The target is a DUF1902 domain-containing protein from Alcaligenaceae, possibly a single domain of it, and the binder is a 115-residue nanobody.

Target sequence: MYRVGLPFWKQVARAGLRVSFRVDVSYDKEAQVYLATSPDLKGFIVEAASMDELAREANEVVCMLMETKLHSSKAKAEPIYHHIGAAVASA

Starting nanobody: QVQLQESGGGLVQAGGSLRLSCAVSGIDASASSMYWYRQAPGKQRELVAIIGKRHYKDYADSAKGRFTISRDNTKNTVYLQMDNLKPEDTAVYYCNAVYRGSNYWGQGTQVTVSS

Structure prediction before any mutation:
């Protein structure tokens, strides 16, 4: 998949081809939520109590951001999750 | 029905401060991430600040160190504190929420910074 932020990624996405974007996931121990942000997609933020909820909300957020940035409901972007070095809450 | 209403804009001299408010109705202000955008005449709308459902905050490079986003859940309101304002900050400021697959926008509030 072609990555958001590479040359011509907007044209690829507008053509209806799937693009990818990196998602950094950490756990906020004080708030007891997972936090997802993206170095590739400005404005992407999801906070959720579980990874299942996070994945569902991420799909809603990315669709709205693609519509806002590209003026296209056809654009599809796949999150590629990376857990970053923030403390992971112990059970 | 989700509605967003901005207020607090006005005319201010460079170096001054303003606090914008976004009154939220139809949902709790903490139910979604909230955004501030701005649009100067002849320019595209640009992202200024983000506040997550909990504690996450982020800012555009042009706003870092000068603007602060916050939320008061008892008033169901999101704020943008703008300090050390510059003429380049002159724009209509919009608050925005993405909630359950829909975009919601306020009508905007004008901020004008004179030199």
């Amino acid at each position: 998949m072609y990555r958001v932020g590479l040359p011509f990624w907007k044209q690829v996405a507008r053509a209806g081809l799937r693009v990818s974007f990196r998602v950094d996931v950490s756990y906020d121990k004080e708030a007891q939520v997972y936090l997802a942000t993206s170095p590739d997609l400005k404005g992407f933020i999801v906070e959720a109590a579980s990874m299942d909820e996070l994945a569902r909300e991420a799909n809603e957020v990315v669709c709205m951001l693609m519509e806002t940035k590209l003026h296209s409901s056809k654009a599809k972007a796949e999150p590629i999750y990376h857990h970053i070095g923030a403390a992971v809450a112990s059970a | 029905q989700v509605q967003l209403q901005e207020s607090g804009g006005g005319l201010v001299q460079a170096g001054g401060s303003l606090r914008l408010s976004c009154a939220v109705s139809g949902i709790d202000a903490s139910a979604s991430s909230m955004y501030w955008y701005r649009q100067a005449p002849g320019k595209q709308r640009e992202l200024v600040a983000i506040i997550g459902k909990r504690h996450y905050k982020d800012y555009a490079d042009s706003a870092k160190g000068r603007f602060t986003i916050s939320r008061d859940n008892t008033k169901n309101t999101v704020y943008l504190q703008m300090d050390n304002l510059k003429p380049e900050d002159t724009a209509v400021y919009y608050c925005n929420a993405v909630y359950r697959g829909s975009n919601y926008w306020g009508q905007g509030t004008q901020v004008t910074v004179s030199s």

Residues are numbered sequentially along each chain, without an antibody numbering scheme. All structures and binding outcomes here are computational estimates, and none has been measured.

The starting design leans on its CDR2 loop. Its Lys53 hydrogen-bonds to the target's strand residue Glu47 and forms a salt bridge with Glu57 on a helix. The binder's Arg54 lies against the target's Ala31, Val33 and Glu47, and its Tyr56 against Leu35, Thr37 and Ile45. The nanobody's Tyr35 and Ile50 meet the target's Gly43, its Leu47 touches Lys42, and its Val98 reaches Met64. Every substitution below is made in the nanobody, starting from the parent sequence, meaning the best design so far.

## Positions 31, 54 and 98

What happens with Ala31 to Ser, Arg54 to Tyr and Val98 to Leu? The mutant outperforms the starting design in silico and becomes the parent sequence. In CDR2, Tyr54 keeps the arginine's contacts with the target's Ala31, Val33 and Glu47, and a ring may suit that partly nonpolar patch. In CDR3, the longer Leu98 reaches the target's Val61 as well as Met64. Position 31 has no lasting contact either way. The three contributions cannot be separated.

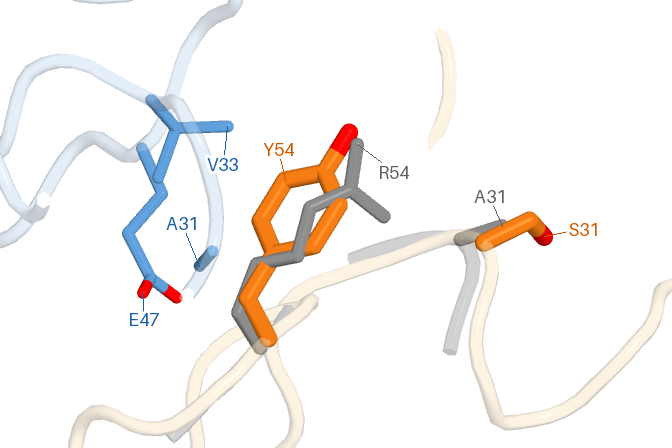
Arg54 to Tyr and Ala31 to Ser near the target's Ala31, Val33 and Glu47, with old side chains gray, new ones orange and target residues blue. In every panel, a dashed line is a polar contact in that particular model; the text goes by what most predictions agree on, which may be fewer bonds.

## Position 55

Does His55 to Asp matter? Predicted binding is about the same, so the parent sequence stays. The histidine touches the target's Ala31 and makes a backbone hydrogen bond to Glu47, while the aspartate only grazes Glu47. Those contacts appear dispensable.

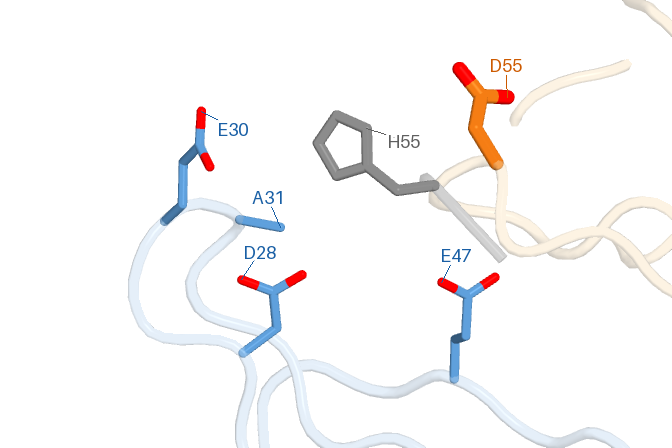
His55 to Asp, with the target's Asp28, Glu30, Ala31 and Glu47.

## Positions 56 and 103

How do Tyr56 to His and Asn103 to Ser fare? This mutant is predicted to bind better, and both substitutions carry forward. His56 gives up the target's Thr37 but still covers Leu35 and Ile45, and adds hydrogen bonds to Asp28 and Glu47. A small polar ring plausibly suits a spot where acidic and nonpolar groups meet. Position 103 only brushes the target's Met64, before and after.

Elsewhere, the binder's Asp58 gains contacts with Gly43 and Ile45, its Asp61 forms a salt bridge with Lys42, and its His55 leaves Ala31. His56 is the likelier contributor, though it is not tested alone.

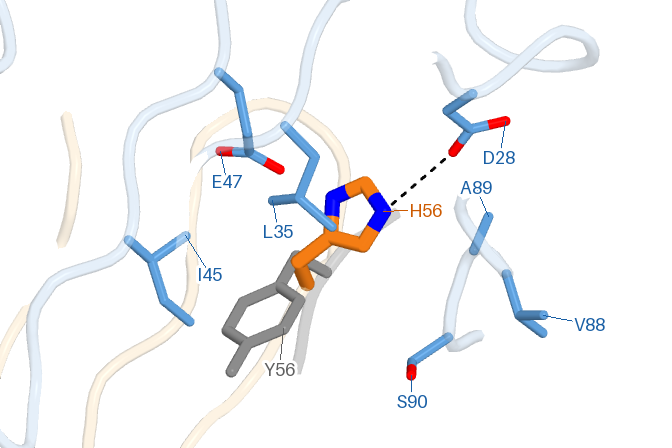
Tyr56 to His, with target residues including Asp28, Leu35, Ile45 and Glu47.

## Positions 53 and 58

What follows from Lys53 to Tyr and Asp58 to His? The mutant underperforms badly in silico and is dropped. No reliable binding arrangement emerges, so its contacts are unknown. Tyrosine cannot replace the lysine's salt bridge to the target's Glu57, and histidine may disturb the aspartate's hydrogen bond to the Gly43 backbone. Either could be responsible.

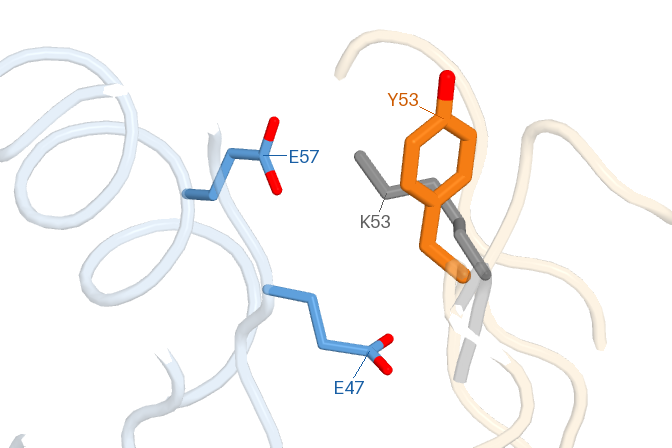
Lys53 to Tyr beside the target's Glu47 and Glu57, with the mutant laid onto the parent's pose.

## Positions 54, 59 and 98

What about Tyr54 to His, Tyr59 to Phe and Leu98 to Ile? Binding is predicted to be worse, and the parent sequence stands. His54 keeps the tyrosine's contacts and adds a hydrogen bond to the target's Glu47, while position 59 stays marginal to Lys42. Ile98, branched near its backbone like the original valine, touches Met64 but loses Val61. The binder's Lys53 gains a bond to the Glu47 backbone, and its Asp58 slips off Ile45. Lost packing may outweigh the extra hydrogen bonds.

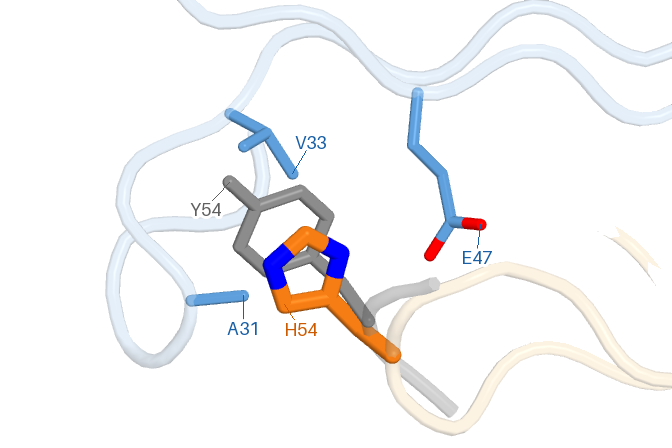
Tyr54 to His, with the target's Ala31, Val33 and Glu47.

## Positions 52, 54 and 59

What do Gly52 to Arg, Tyr54 to Leu and Tyr59 to Leu do together? The mutant is predicted to bind far worse and is discarded. It has no dependable pose to inspect. Gly52 sits just at the edge of the target's Glu47, where a long side chain may not fit. Leu54 also removes the ring over the target's Ala31 and Val33, whereas Tyr59 has little contact to lose.

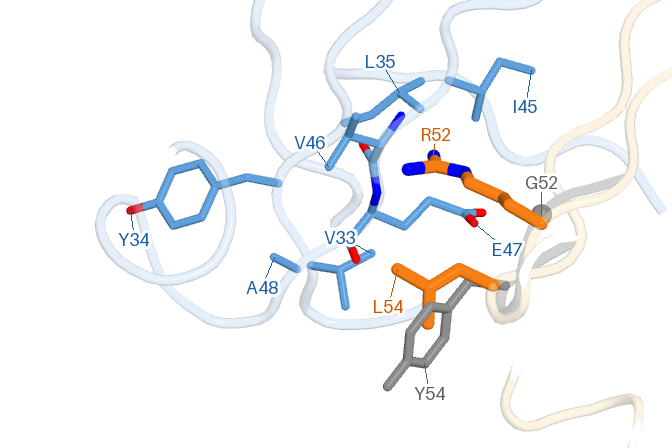
Tyr54 to Leu and Gly52 to Arg, laid onto the parent's pose near the target's Val33, Leu35 and Ile45 through Ala48.

## Position 33

What does Ser33 to Tyr do in CDR1? It outperforms the parent sequence in silico and replaces it. The serine has no stable contact. The tyrosine rests against the target's Val46 and Val61 and hydrogen-bonds to Glu57 and the Glu47 backbone, although the binder's Leu47 loses touch with Lys42. This lone substitution earns the credit, probably because it spans strand and helix with a ring for the valines and a hydroxyl for polar partners.

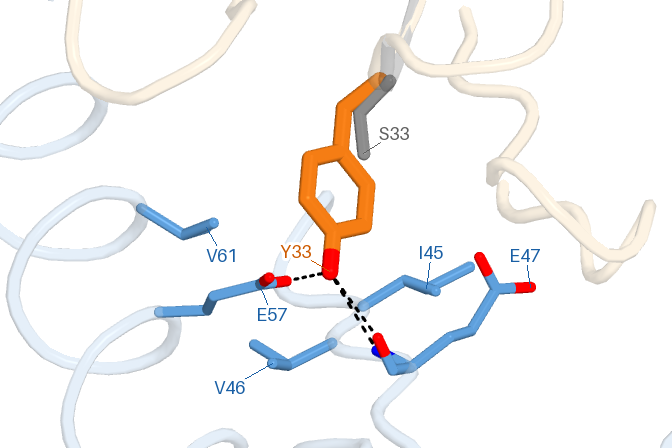
Ser33 to Tyr, with the target's Ile45, Val46, Glu47, Glu57 and Val61.

## Positions 35 and 56

How does the design respond to Tyr35 to Leu and His56 to Asn? It underperforms in silico, and neither substitution is kept. Leu35 touches the target's Met64, as Tyr35 does in this parent. Asn56 retains Leu35, Ile45 and one hydrogen bond to Glu47 on the target, but loses Asp28 and the backbone bond to Glu47. The binder's His55 picks up Asp28, apparently without making up the difference. The smaller side chain at 35 could also contribute.

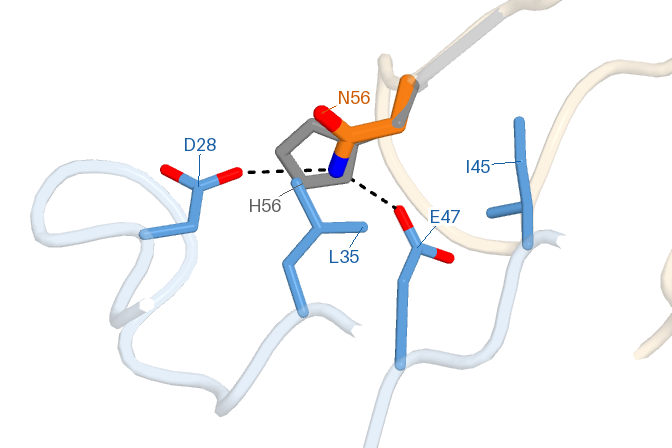
His56 to Asn, with the target's Asp28, Leu35, Ile45 and Glu47.

## Positions 33 and 101

What comes of Tyr33 to Val with Gly101 to Tyr? Predicted binding is much worse, so the parent sequence remains. Val33 holds none of the tyrosine's contacts, probably being too short. Tyr101 settles against the target's Glu60, which the glycine hardly reaches. Meanwhile the binder's His56 loses Ile45 and its Asp58 loses the bond to Gly43, so the damage seems to extend into CDR2.

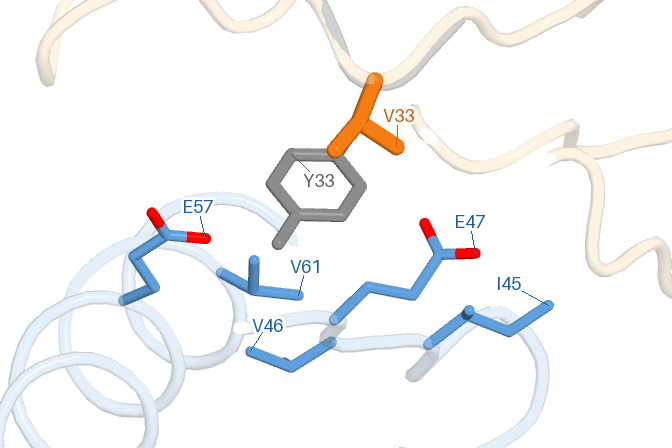
Tyr33 to Val, with the target's Val46, Glu47, Glu57 and Val61.

## Positions 33, 35 and 52

And Tyr33 to Val with Tyr35 to Gln and Gly52 to Ile? This mutant underperforms by a wide margin in silico and is set aside. Its placement on the target is uncertain. It removes the rings facing the target's Val46, Val61 and Met64, and adds bulk near Glu47. Both mutants replacing Gly52 lack a trustworthy pose, which suggests crowding, but both carry other substitutions.

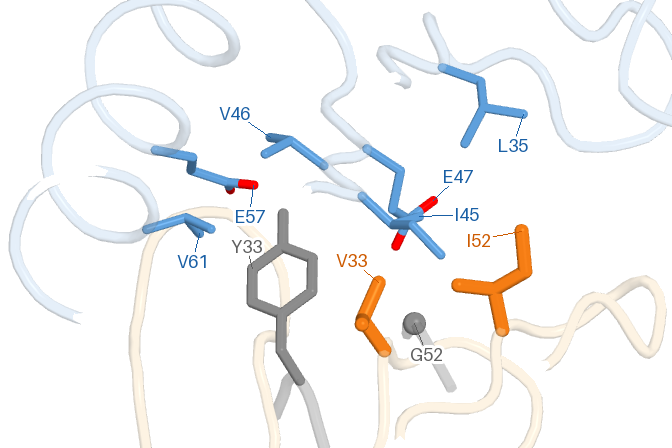
Tyr33 to Val and Gly52 to Ile, with the target's Leu35, Ile45 through Glu47, Glu57 and Val61.

## Position 96

Does Asn96 to Ser make a difference? The mutant is level with the parent sequence in silico and is not adopted. This CDR3 asparagine only skims the target's Met64, and the serine makes no persistent contact, so little seems to be at stake.

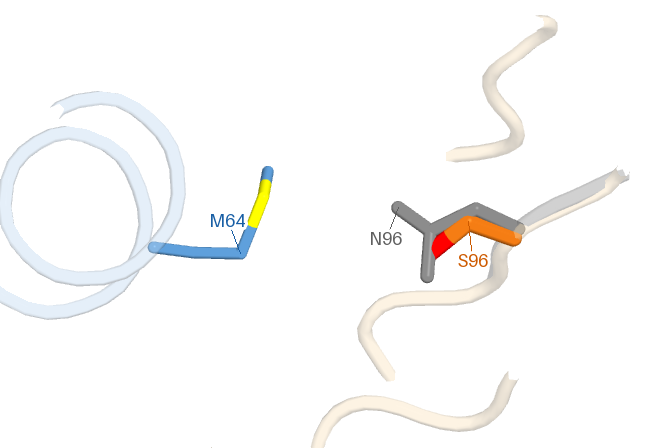
Asn96 to Ser near the target's Met64.

## Positions 55 and 57

What if His55 to Asp joins Lys57 to Ile? Predicted binding hardly moves, and the parent sequence is retained. Before and after, these CDR2 positions only graze the target's Glu47 and Ile45, respectively. A hydrophobic side chain presumably adds little when it has so little to touch.

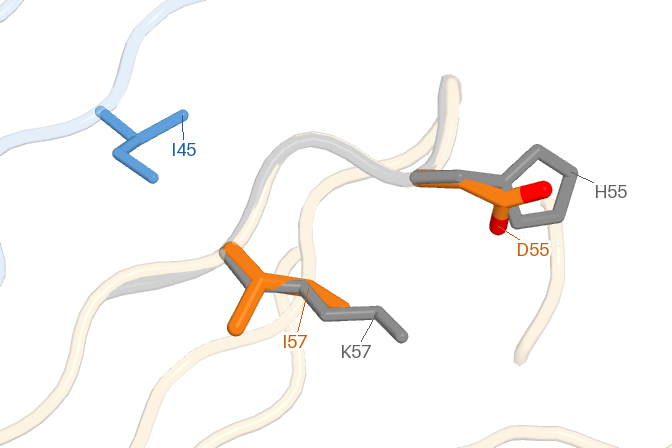
His55 to Asp and Lys57 to Ile, with the target's Ile45.

## Positions 33 and 54

How do Tyr33 to Arg and Tyr54 to Phe compare? The mutant is predicted to bind worse and is not kept. Arg33 forms a salt bridge with the target's Glu57, bonds to the Ile45 backbone and still touches Val61, but loses Val46 and the Glu47 backbone. Phe54 keeps the target's Val33 and Glu47 but not Ala31. The binder's Trp105 gains Thr68, while its Asp58 loses the Gly43 bond. The new charge pair apparently cannot offset these losses.

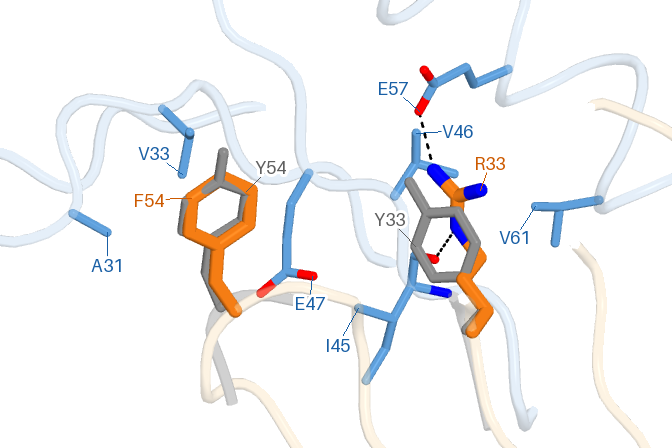
Tyr33 to Arg and Tyr54 to Phe, with target residues including Ala31, Val33, Val46, Glu47, Glu57 and Val61.

## Positions 54 and 58

What results from Tyr54 to Arg and Asp58 to Pro? The mutant underperforms heavily in silico, leaving the parent sequence in place. Arg54 now barely reaches the target's Glu47, and Pro58 holds neither Gly43 nor Ile45. The binder's Lys53 loses its backbone bond to Glu47, and its His56 loses Asp28. Since arginine sits well at 54 in the starting design, the rigid proline may be distorting CDR2.

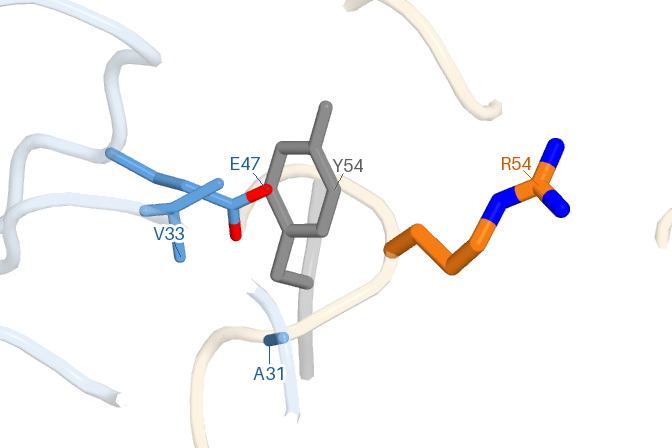
Tyr54 to Arg, with the target's Ala31, Val33 and Glu47.

## Positions 33, 35 and 54

Where do Tyr33 to Asp, Tyr35 to Trp and Tyr54 to Pro lead? Binding is predicted to be far worse, and the mutant is dropped. Without a credible pose, the causes are conjecture. Asp33 could repel the target's Glu57, Trp35 could crowd Met64, and Pro54 has no backbone NH to offer Glu47.

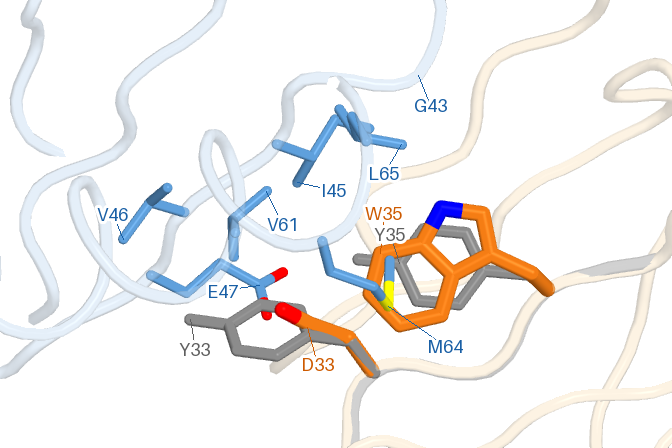
Tyr33 to Asp and Tyr35 to Trp, laid onto the parent's pose near target residues including Val46, Glu47, Val61 and Met64.

## Another pairing at 55 and 57

What about His55 to Asp with Lys57 to Thr? In silico it performs much like the parent sequence, which stays. Both positions remain on the fringe of the target's Glu47 and Ile45. Lysine, isoleucine and threonine all appear acceptable at 57.

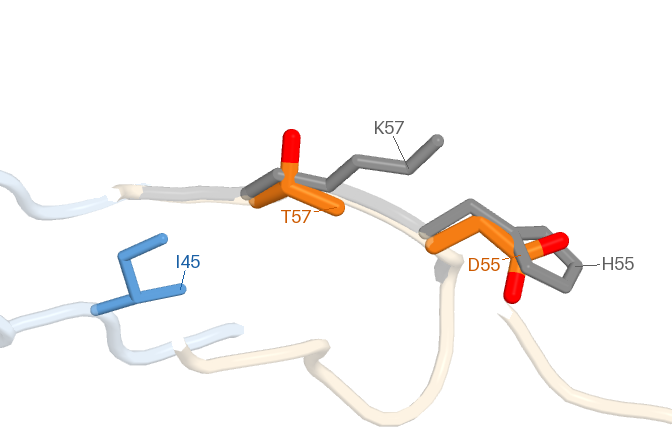
His55 to Asp and Lys57 to Thr, with the target's Ile45.

## The resulting design

The best design carries Ala31 to Ser, Ser33 to Tyr, Arg54 to Tyr, Tyr56 to His, Val98 to Leu and Asn103 to Ser. It is predicted to bind far better than the starting design, with a confidently modelled interface.

Final nanobody: QVQLQESGGGLVQAGGSLRLSCAVSGIDASSSYMYWYRQAPGKQRELVAIIGKYHHKDYADSAKGRFTISRDNTKNTVYLQMDNLKPEDTAVYYCNALYRGSSYWGQGTQVTVSS

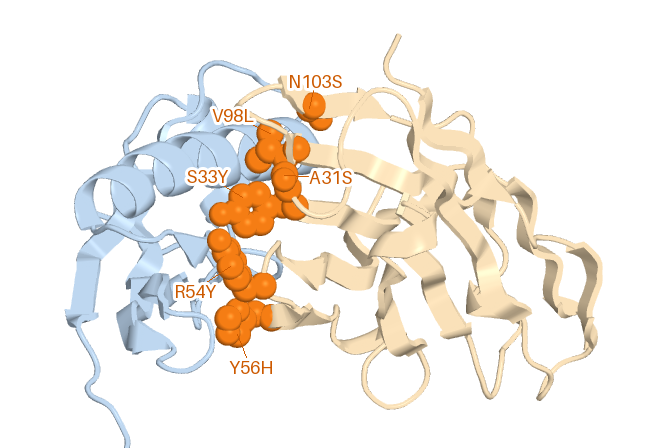
The whole final complex, with the target pale blue, the binder pale orange and side chains that differ from the start as orange spheres.

## What this target wants

The predictions favor a binder that grips both the strand around the target's Glu47 and the neighboring helix. Tyrosine at binder position 33 links the two and has the clearest support. In CDR2, the favored set is a positive Lys53 for the target's Glu57, Tyr54 over Ala31 and Val33, a hydrogen-bonding His56 for Asp28 and Glu47, and Asp58 at the Gly43 backbone. Along the helix, the binder's Leu98 and Tyr35 supply nonpolar surface for Met64, with Leu98 also reaching Val61. Its framework adds Tyr37 against Thr68 and Asp61 paired with Lys42.

Binder positions 55, 57 and 96 tolerate the substitutions tried. The predictions disfavor short or charged replacements for Tyr33, bulk at Gly52, loss of the Lys53 charge and proline in CDR2, although each of these warnings comes from mutants with several substitutions.